Nanobody designs against a DUF4873 domain-containing protein

The target was a DUF4873 domain-containing protein from Actinomycetes.

Target sequence: MIDIPTELVPAPDYSGPAVLDVPGAEVPVRVTLSGHLDPIDGRFHWYGRITADPGAELPDPGRGQVTLILPDGSAAAGRLQERDPWGNLRIVGVGAPPFAPEIR

Starting nanobody, numbered sequentially along the chain: QVQLVESGGGLVQVGGSLRLSCVVSGSIDDDYNLGWYRQAPGKRREMVADIYDDDDPRYAGSVKGRFTISRDNAKKTSYLQMNNVKPEDTGVYYCRLVNGQLYWGQGTQVTVSS

The two are predicted to dock like this:
């Protein structure tokens, strides 16, 4: 396995704690989020990776949307993707992200 | 800047019907989630129904088949039709909007009497 040096990996727009709000539960998580303005549809697309806090379980990906809430109260709806082999989830969303996007 | 105004709450008999409305004022883009939550005394707030941009609506299991959420994008309004209400439906019903920020209405009381 090849380690990618940190200086070659773009910094995320947000990295830190969050709450994953799904039907029936509010799950404390940690996320790394990024996004971009898509030139084809003119809409902002954001995405990230979700890991559970120690001792917590991530929900299974459902068919509907979930809400990702950051500590400052910012929030956005997104859709969960398939788990990776380590049990982390991906999330994708379109529209206003829950973070302040950086210009790229 | 964004405000949510709920209406339509009140007293309803068991088995009856009630329709809640939530009007969104202010400027938002079209990519938002609009939902209804409720909180009974001594309980935490729970999702009742939500809908994103005319996508398939979702429901809590306890209300599926009895409640229907809809939205009118031209009027920036969400509706929650509550049919065949039960005592456990009693609570404060909140409209929630998610669009980069989380917005809550002030809530409307629904009381189901037997």

All structures and outcomes here were computed from predicted binding interfaces, and none was measured.

1. Predicted affinity following p.Val98Trp and p.Leu102Tyr in the binder's CDR3 turned out far lower, and the starting design remained the running best. Val98 had rested against target Thr67, Ala75 and Ala76, and Leu102 against Ala75, but the variant could not be placed reliably. Two aromatic rings were perhaps too bulky to lie so close to the target's strands.

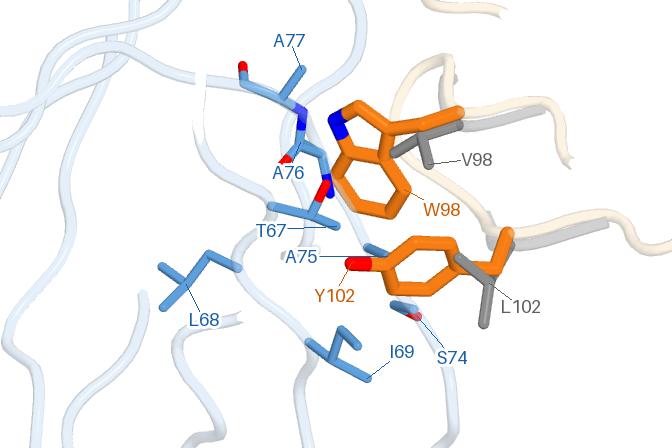
Replacements p.Val98Trp and p.Leu102Tyr near target Thr67, Ile69 and Ala75, with old side chains gray, new ones orange and target residues blue. In every panel, a dashed line is a polar contact in that particular model; the description keeps to bonds found in a majority of the models.

2. The variant with p.Asp55Gln and p.Leu102Ala was built from the running best, was predicted to be much the weaker binder, and was dropped. Asp55 in CDR2 had formed a salt bridge with target Arg79, while Leu102 had touched target Ala75. No dependable complex emerged, and either the lost charge or the smaller nonpolar surface could have been responsible.

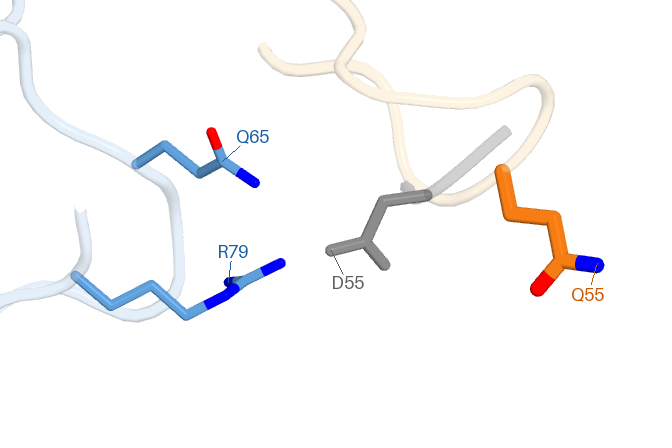
Replacement p.Asp55Gln, with target Gln65 and Arg79.

3. As modelled, the variant with p.Asn99His and p.Leu102Ile bound more tightly than the running best, and took its place. In CDR3, Asn99 had only grazed target Ala75 and Ala96, whereas His99 lay against Ala96. Ile102 kept leucine's contact with target Ala75 and added Thr67 and Ile69, suggesting that its shape suited this largely nonpolar patch. Elsewhere, binder Asp50 gained contact with target Gln65, and binder Tyr52 with target Ala77 and Gly78. The Asp55 salt bridge was lost, as was a hydrogen bond from binder Gln101 to target Ser74. Neither replacement was tested alone.

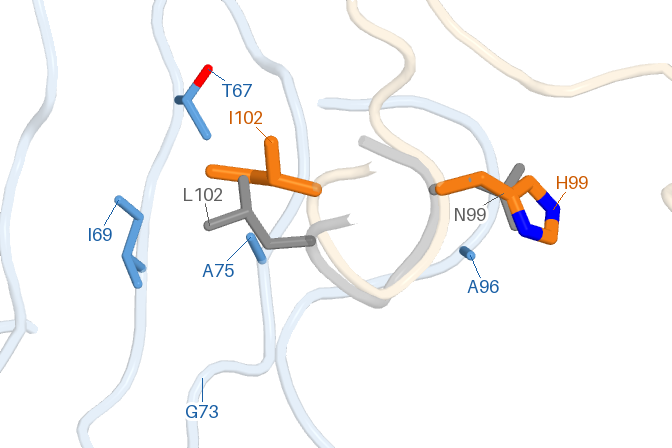
Replacements p.Leu102Ile and p.Asn99His, with target Thr67, Ile69, Ala75 and Ala96.

4. The CDR2 replacements p.Tyr52Trp and p.Asp56Tyr greatly weakened predicted binding and were not kept. Tyr52 had touched target Gln65, Ala77, Gly78 and Arg79 and hydrogen-bonded to the Val94 backbone; Trp52 met only Gln65, Val66 and Ala77. Asp56 had made a salt bridge with target Arg79, whereas the uncharged Tyr56 merely brushed target Arg63. Binder Asp50 also lost its contact. Both replaced positions thus let go of Arg79, which may explain the decline.

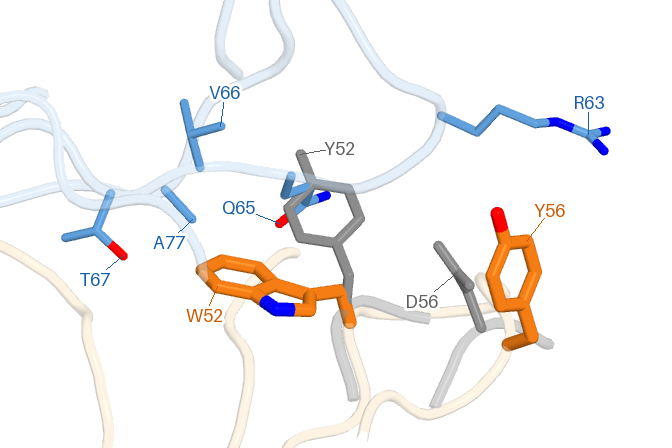
Replacements p.Tyr52Trp and p.Asp56Tyr, with target Arg63, Gln65, Val66 and Ala77.

5. Computed affinity after p.Asn33Thr and p.Arg96Gln came out far lower, so the running best stood. Asn33 in CDR1 had touched target Ala77, and Arg96 in CDR3 had made a salt bridge with target Asp21 and a hydrogen bond with Thr67. The variant found no convincing position. Glutamine cannot form that salt bridge, though the threonine may also have hurt.

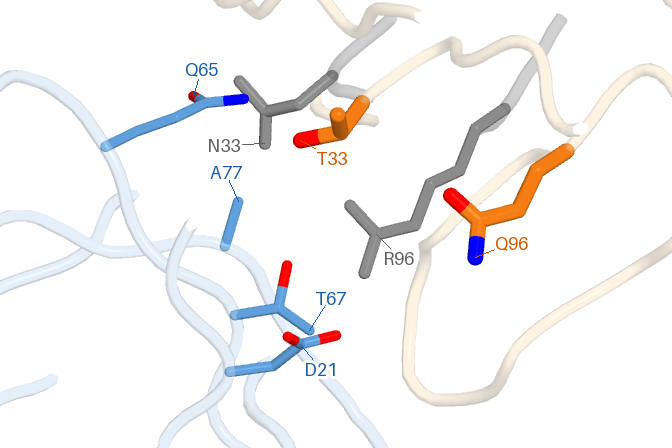
Replacements p.Arg96Gln and p.Asn33Thr, with target Asp21, Thr67 and Ala77.

6. The design with p.Arg58Asp and p.Gln101Tyr was predicted to bind about as well as the running best, and was not adopted. Arg58 in CDR2 had lain against target Pro23, Gly64 and Gln65 and hydrogen-bonded to the backbone of Arg63 and Gln65; the shorter Asp58 reached only Gly64. Tyr101 in CDR3 preserved the main-chain hydrogen bond to target Ala75 and added contact with Gly73. Either the arginine's contacts mattered little or the tyrosine offset their loss.

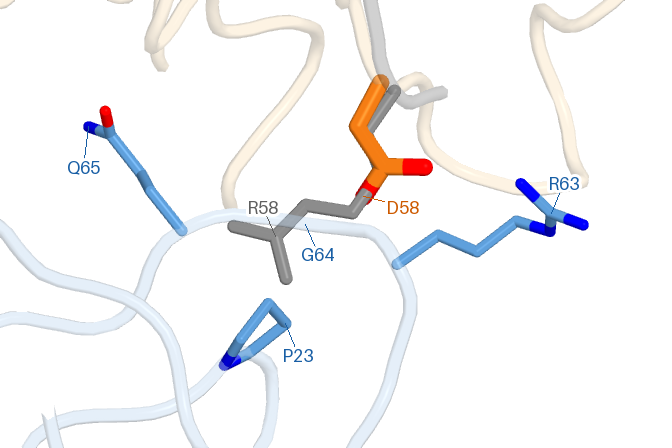
Replacement p.Arg58Asp, with target Pro23, Arg63, Gly64 and Gln65.

7. The variant carrying p.Asp50Ser and p.Val98Ser was expected to bind far less tightly than the running best and was set aside. Asp50 in CDR2 had touched target Gln65, and Val98 had covered target Thr67 and Ala75 through Ala77. The new binding geometry was uncertain. A small polar serine plausibly made a poor partner for those alanines, but its effect was not isolated.

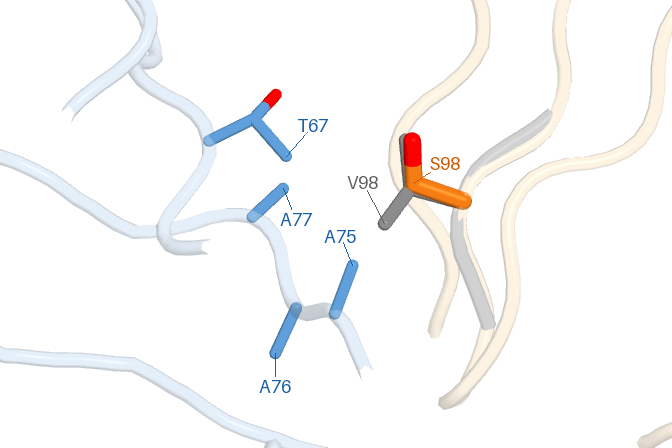
Replacement p.Val98Ser, with target Thr67, Ala75, Ala76 and Ala77.

8. In CDR2, p.Asp50Gly and p.Asp56Asn sharply weakened modelled binding and were discarded. The aspartates had contacted target Gln65 and Arg79, respectively, and without them no reliable arrangement was found. Asparagine keeps aspartate's size but lacks the charge that paired with Arg79, while glycine may have loosened the binder's backbone.

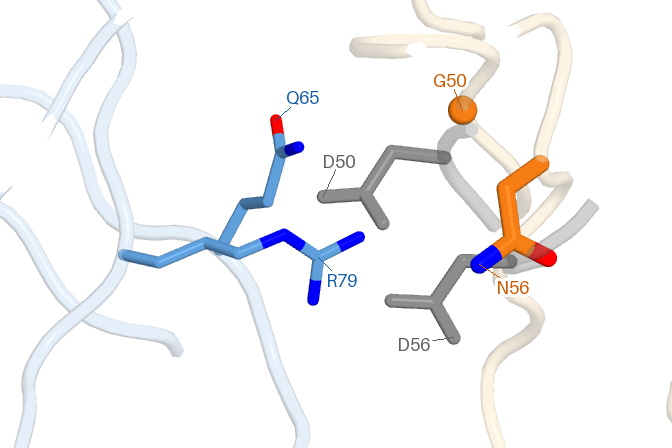
Replacements p.Asp56Asn and p.Asp50Gly, with target Gln65 and Arg79.

9. Predicted affinity following p.Arg58Leu and p.Gly100Glu was far lower, leaving the running best unchanged. Arg58 had hydrogen-bonded to the target loop around Gly64, and Gly100 in CDR3 had paired backbone to backbone with target Ala75. The variant had no trustworthy placement. Since design 6 had tolerated losing the arginine, glutamate was the likelier cause, although leucine could not be cleared.

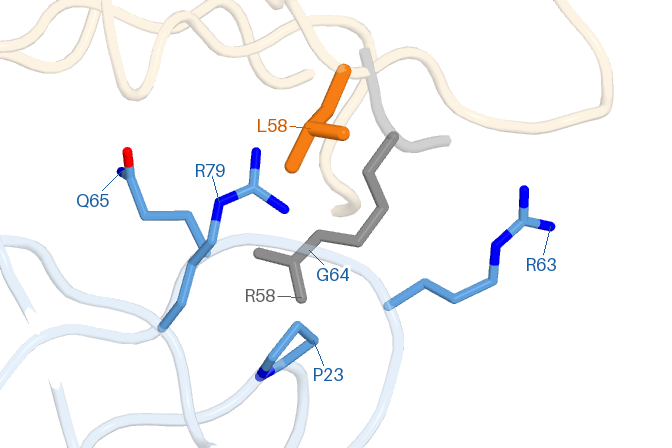
Replacement p.Arg58Leu, with target Pro23, Arg63, Gly64 and Gln65.

10. The p.Asp56Thr variant, built from the running best, was computed to be much the weaker binder and was dropped. Aspartate's salt bridge with target Arg79 disappeared, threonine made no lasting contact, and binder Asp31 stopped touching target Gly95. This single replacement suggested that the negative charge at position 56 mattered, in line with designs 4 and 8.

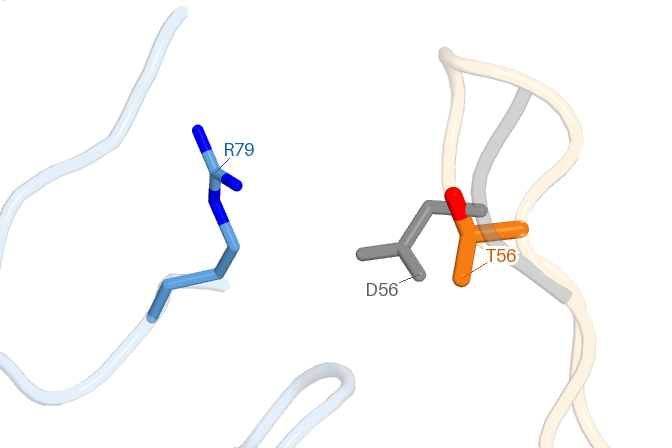
Replacement p.Asp56Thr, with target Arg79.

11. With p.Gly100Ile and p.Ile102Val, the nanobody was expected to bind far less tightly, and neither was retained. Gly100 had hydrogen-bonded to target Ala75, and Ile102 had spanned target Thr67, Ile69 and Ala75; the new contacts could not be established. Isoleucine may have crowded the backbone pairing, and valine offered one carbon fewer to the nonpolar patch.

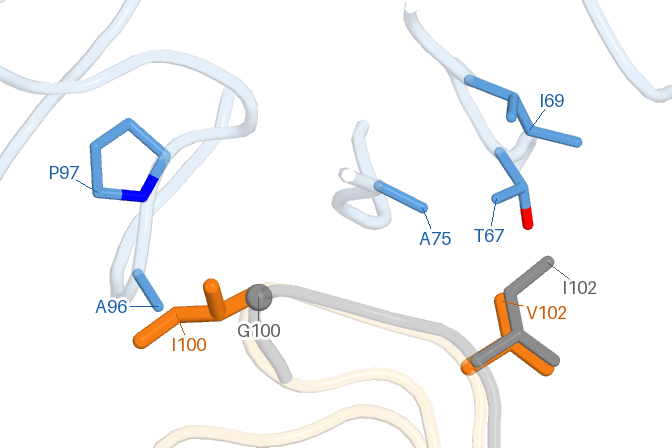
Replacements p.Gly100Ile and p.Ile102Val, with target Thr67, Ile69, Ala75, Ala96 and Pro97.

12. The CDR3 replacements p.Arg96Gln and p.Gly100Met severely weakened predicted binding and were rejected. Arg96 had held target Asp21 and Thr67, and Gly100 the target's Ala75 backbone, but this variant did not settle into a clear orientation. The missing charge, the added bulk or both could account for that.

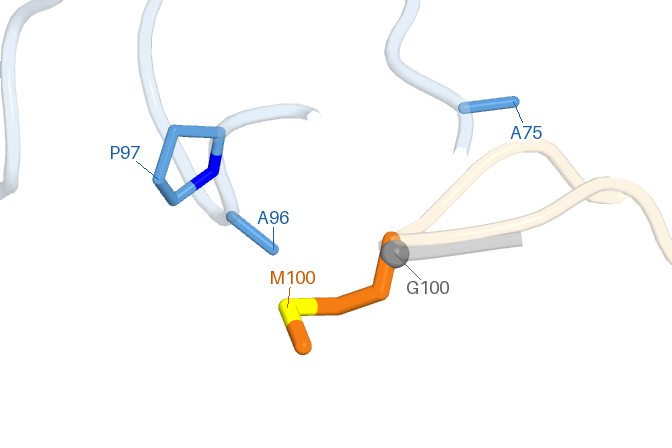
Replacement p.Gly100Met, with target Ala75, Ala96 and Pro97.

13. Modelled affinity after p.Asn33Ile turned out far lower, so asparagine stayed. Ile33 kept the contact with target Ala77 and added Gln65, yet binder Asp56 lost its salt bridge to target Arg79. Isoleucine branches next to the backbone, like the threonine of design 5, and that shape may have disturbed the neighbouring interface.

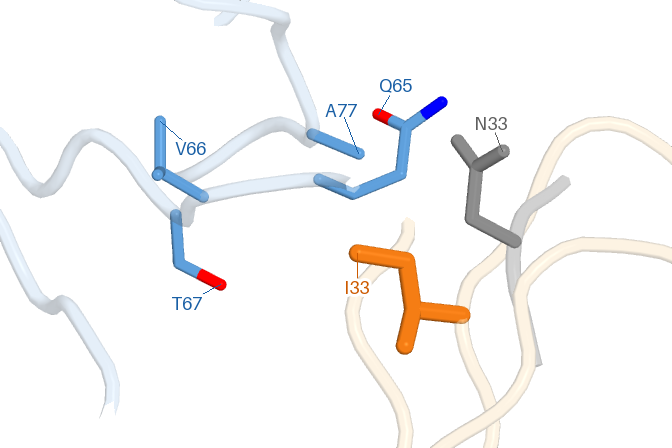
Replacement p.Asn33Ile, with target Gln65 and Ala77.

14. The variant with p.Val98Ala and p.Ile102Thr was predicted to be a much weaker binder than the running best and went no further. Val98 and Ile102 had together covered target Thr67, Ile69 and Ala75 through Ala77. Their smaller successors gave no credible complex, probably because too little nonpolar surface remained to cover those strands.

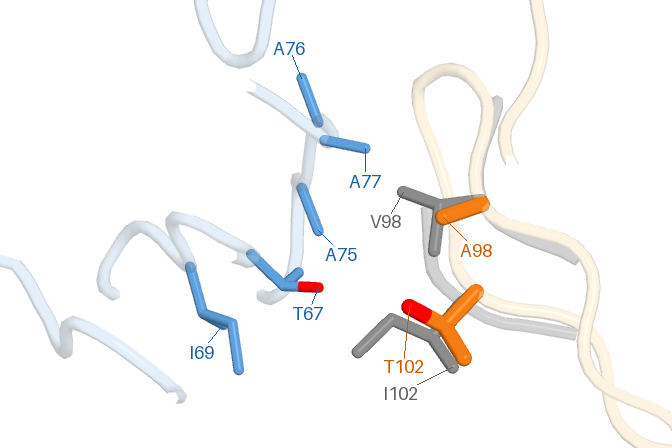
Replacements p.Val98Ala and p.Ile102Thr, with target Thr67, Ile69 and Ala75 through Ala77.

15. The design combining p.Tyr52Phe and p.Gly100Ala was expected to bind more tightly, and became the running best. Phe52 retained the ring's contacts with target Gln65, Ala77, Gly78 and Arg79 while giving up the hydrogen bond to Val94, which was apparently dispensable. Ala100 kept the backbone bond to target Ala75, so a methyl group fitted there. Binder Asp56 also gained a salt bridge with target Arg63. That may have helped, but the gain could not be assigned to either replacement.

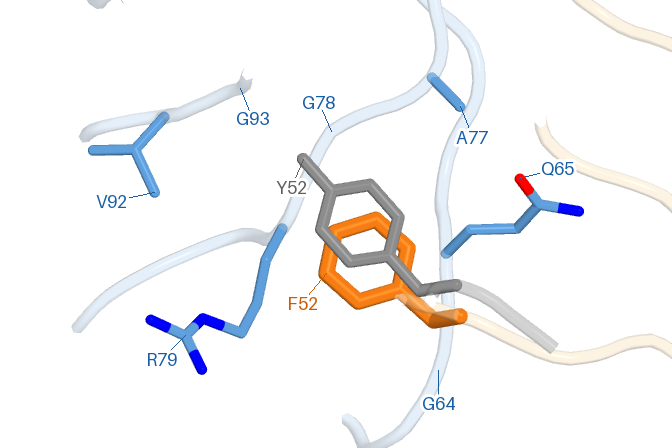
Replacement p.Tyr52Phe, with target Gln65, Ala77, Gly78 and Arg79.

16. In CDR1, p.Asn33Leu strengthened predicted binding and was carried forward. Asparagine had touched only target Ala77, whereas leucine also reached Gln65. Binder Asp31 gained contact with target Val94, although binder Asp50 lost its packing and hydrogen bond with Gln65, and binder Phe52 lost target Gly78. Isoleucine had reached the same two residues in design 13, so those contacts alone did not explain the gain. Leucine's more distant branch point may have fitted better, but positions 52 and 100 had also changed in between.

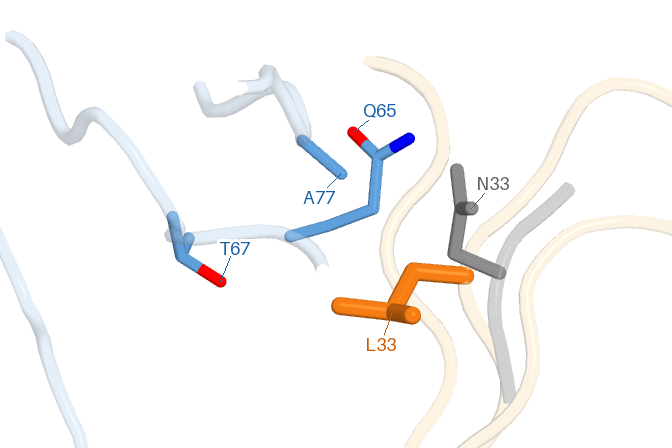
Replacement p.Asn33Leu, with target Gln65, Thr67 and Ala77.

17. Computed affinity following p.Asp50Ala and p.Arg96Ile was far lower, and the running best held. Asp50 had by then scarcely reached target Gln65, while Arg96 still engaged target Asp21 and Thr67. The variant could not be positioned with confidence. Losing the arginine seemed the larger cost, though a structural role for Asp50 was not excluded.

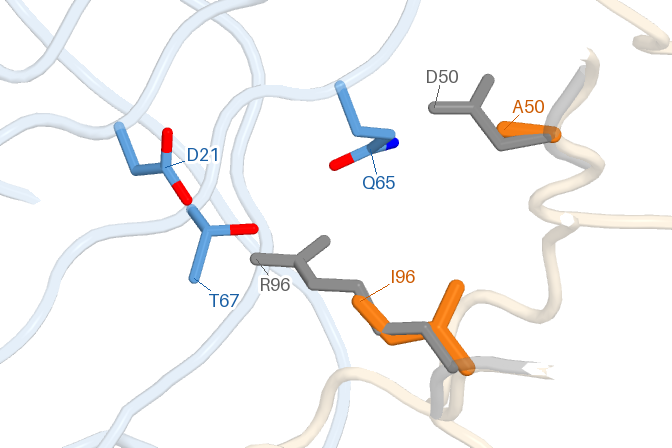
Replacements p.Arg96Ile and p.Asp50Ala, with target Asp21, Gln65 and Thr67.

18. The variant with p.Arg96Asn and p.Gln101Ser was modelled as much the weaker binder and was not kept. Its placement was unresolved. Gln101 had bonded to target Ala75 through its backbone, which serine could in principle also do. The short, neutral asparagine could not reproduce Arg96's salt bridge with target Asp21, making it the more probable cause.

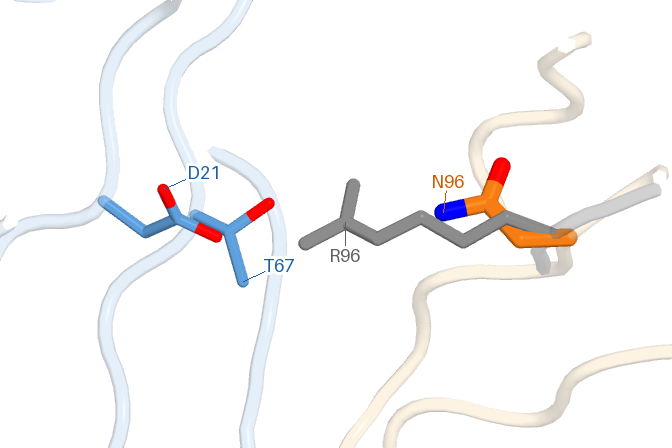
Replacement p.Arg96Asn, with target Asp21 and Thr67.

Design 16 was the best overall, carrying p.Asn33Leu, p.Tyr52Phe, p.Asn99His, p.Gly100Ala and p.Leu102Ile. It was predicted to bind far better than the starting nanobody, with a confidently modelled interface.

Final sequence: QVQLVESGGGLVQVGGSLRLSCVVSGSIDDDYLLGWYRQAPGKRREMVADIFDDDDPRYAGSVKGRFTISRDNAKKTSYLQMNNVKPEDTGVYYCRLVHAQIYWGQGTQVTVSS

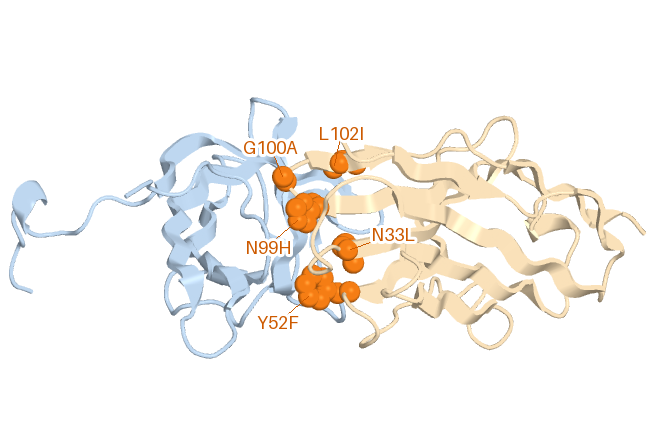
The final complex, with the target pale blue, the binder pale orange and side chains that differ from the start as orange spheres.

Against this target, the predictions favored a CDR3 that paired its backbone at positions 100 and 101 with target Ala75. Around that pairing, the medium-sized aliphatic Val98 and Ile102 covered target Thr67, Ile69 and the nearby alanines, and binder His99 rested on target Ala96. They also favored leucine at binder position 33 and a phenyl ring at 52, both against target Gln65. Complementary charges completed the interface: binder Asp56 with target Arg79, binder Arg96 with target Asp21, and binder Asp31, which was never varied, with target Arg43.

Single replacements argued against a neutral threonine at binder position 56 and isoleucine at 33. Paired replacements argued, less directly, against removing Arg96 or Asp50, going larger than alanine at 100, placing tryptophan at 52, and putting aromatic, smaller or polar side chains at 98 and 102.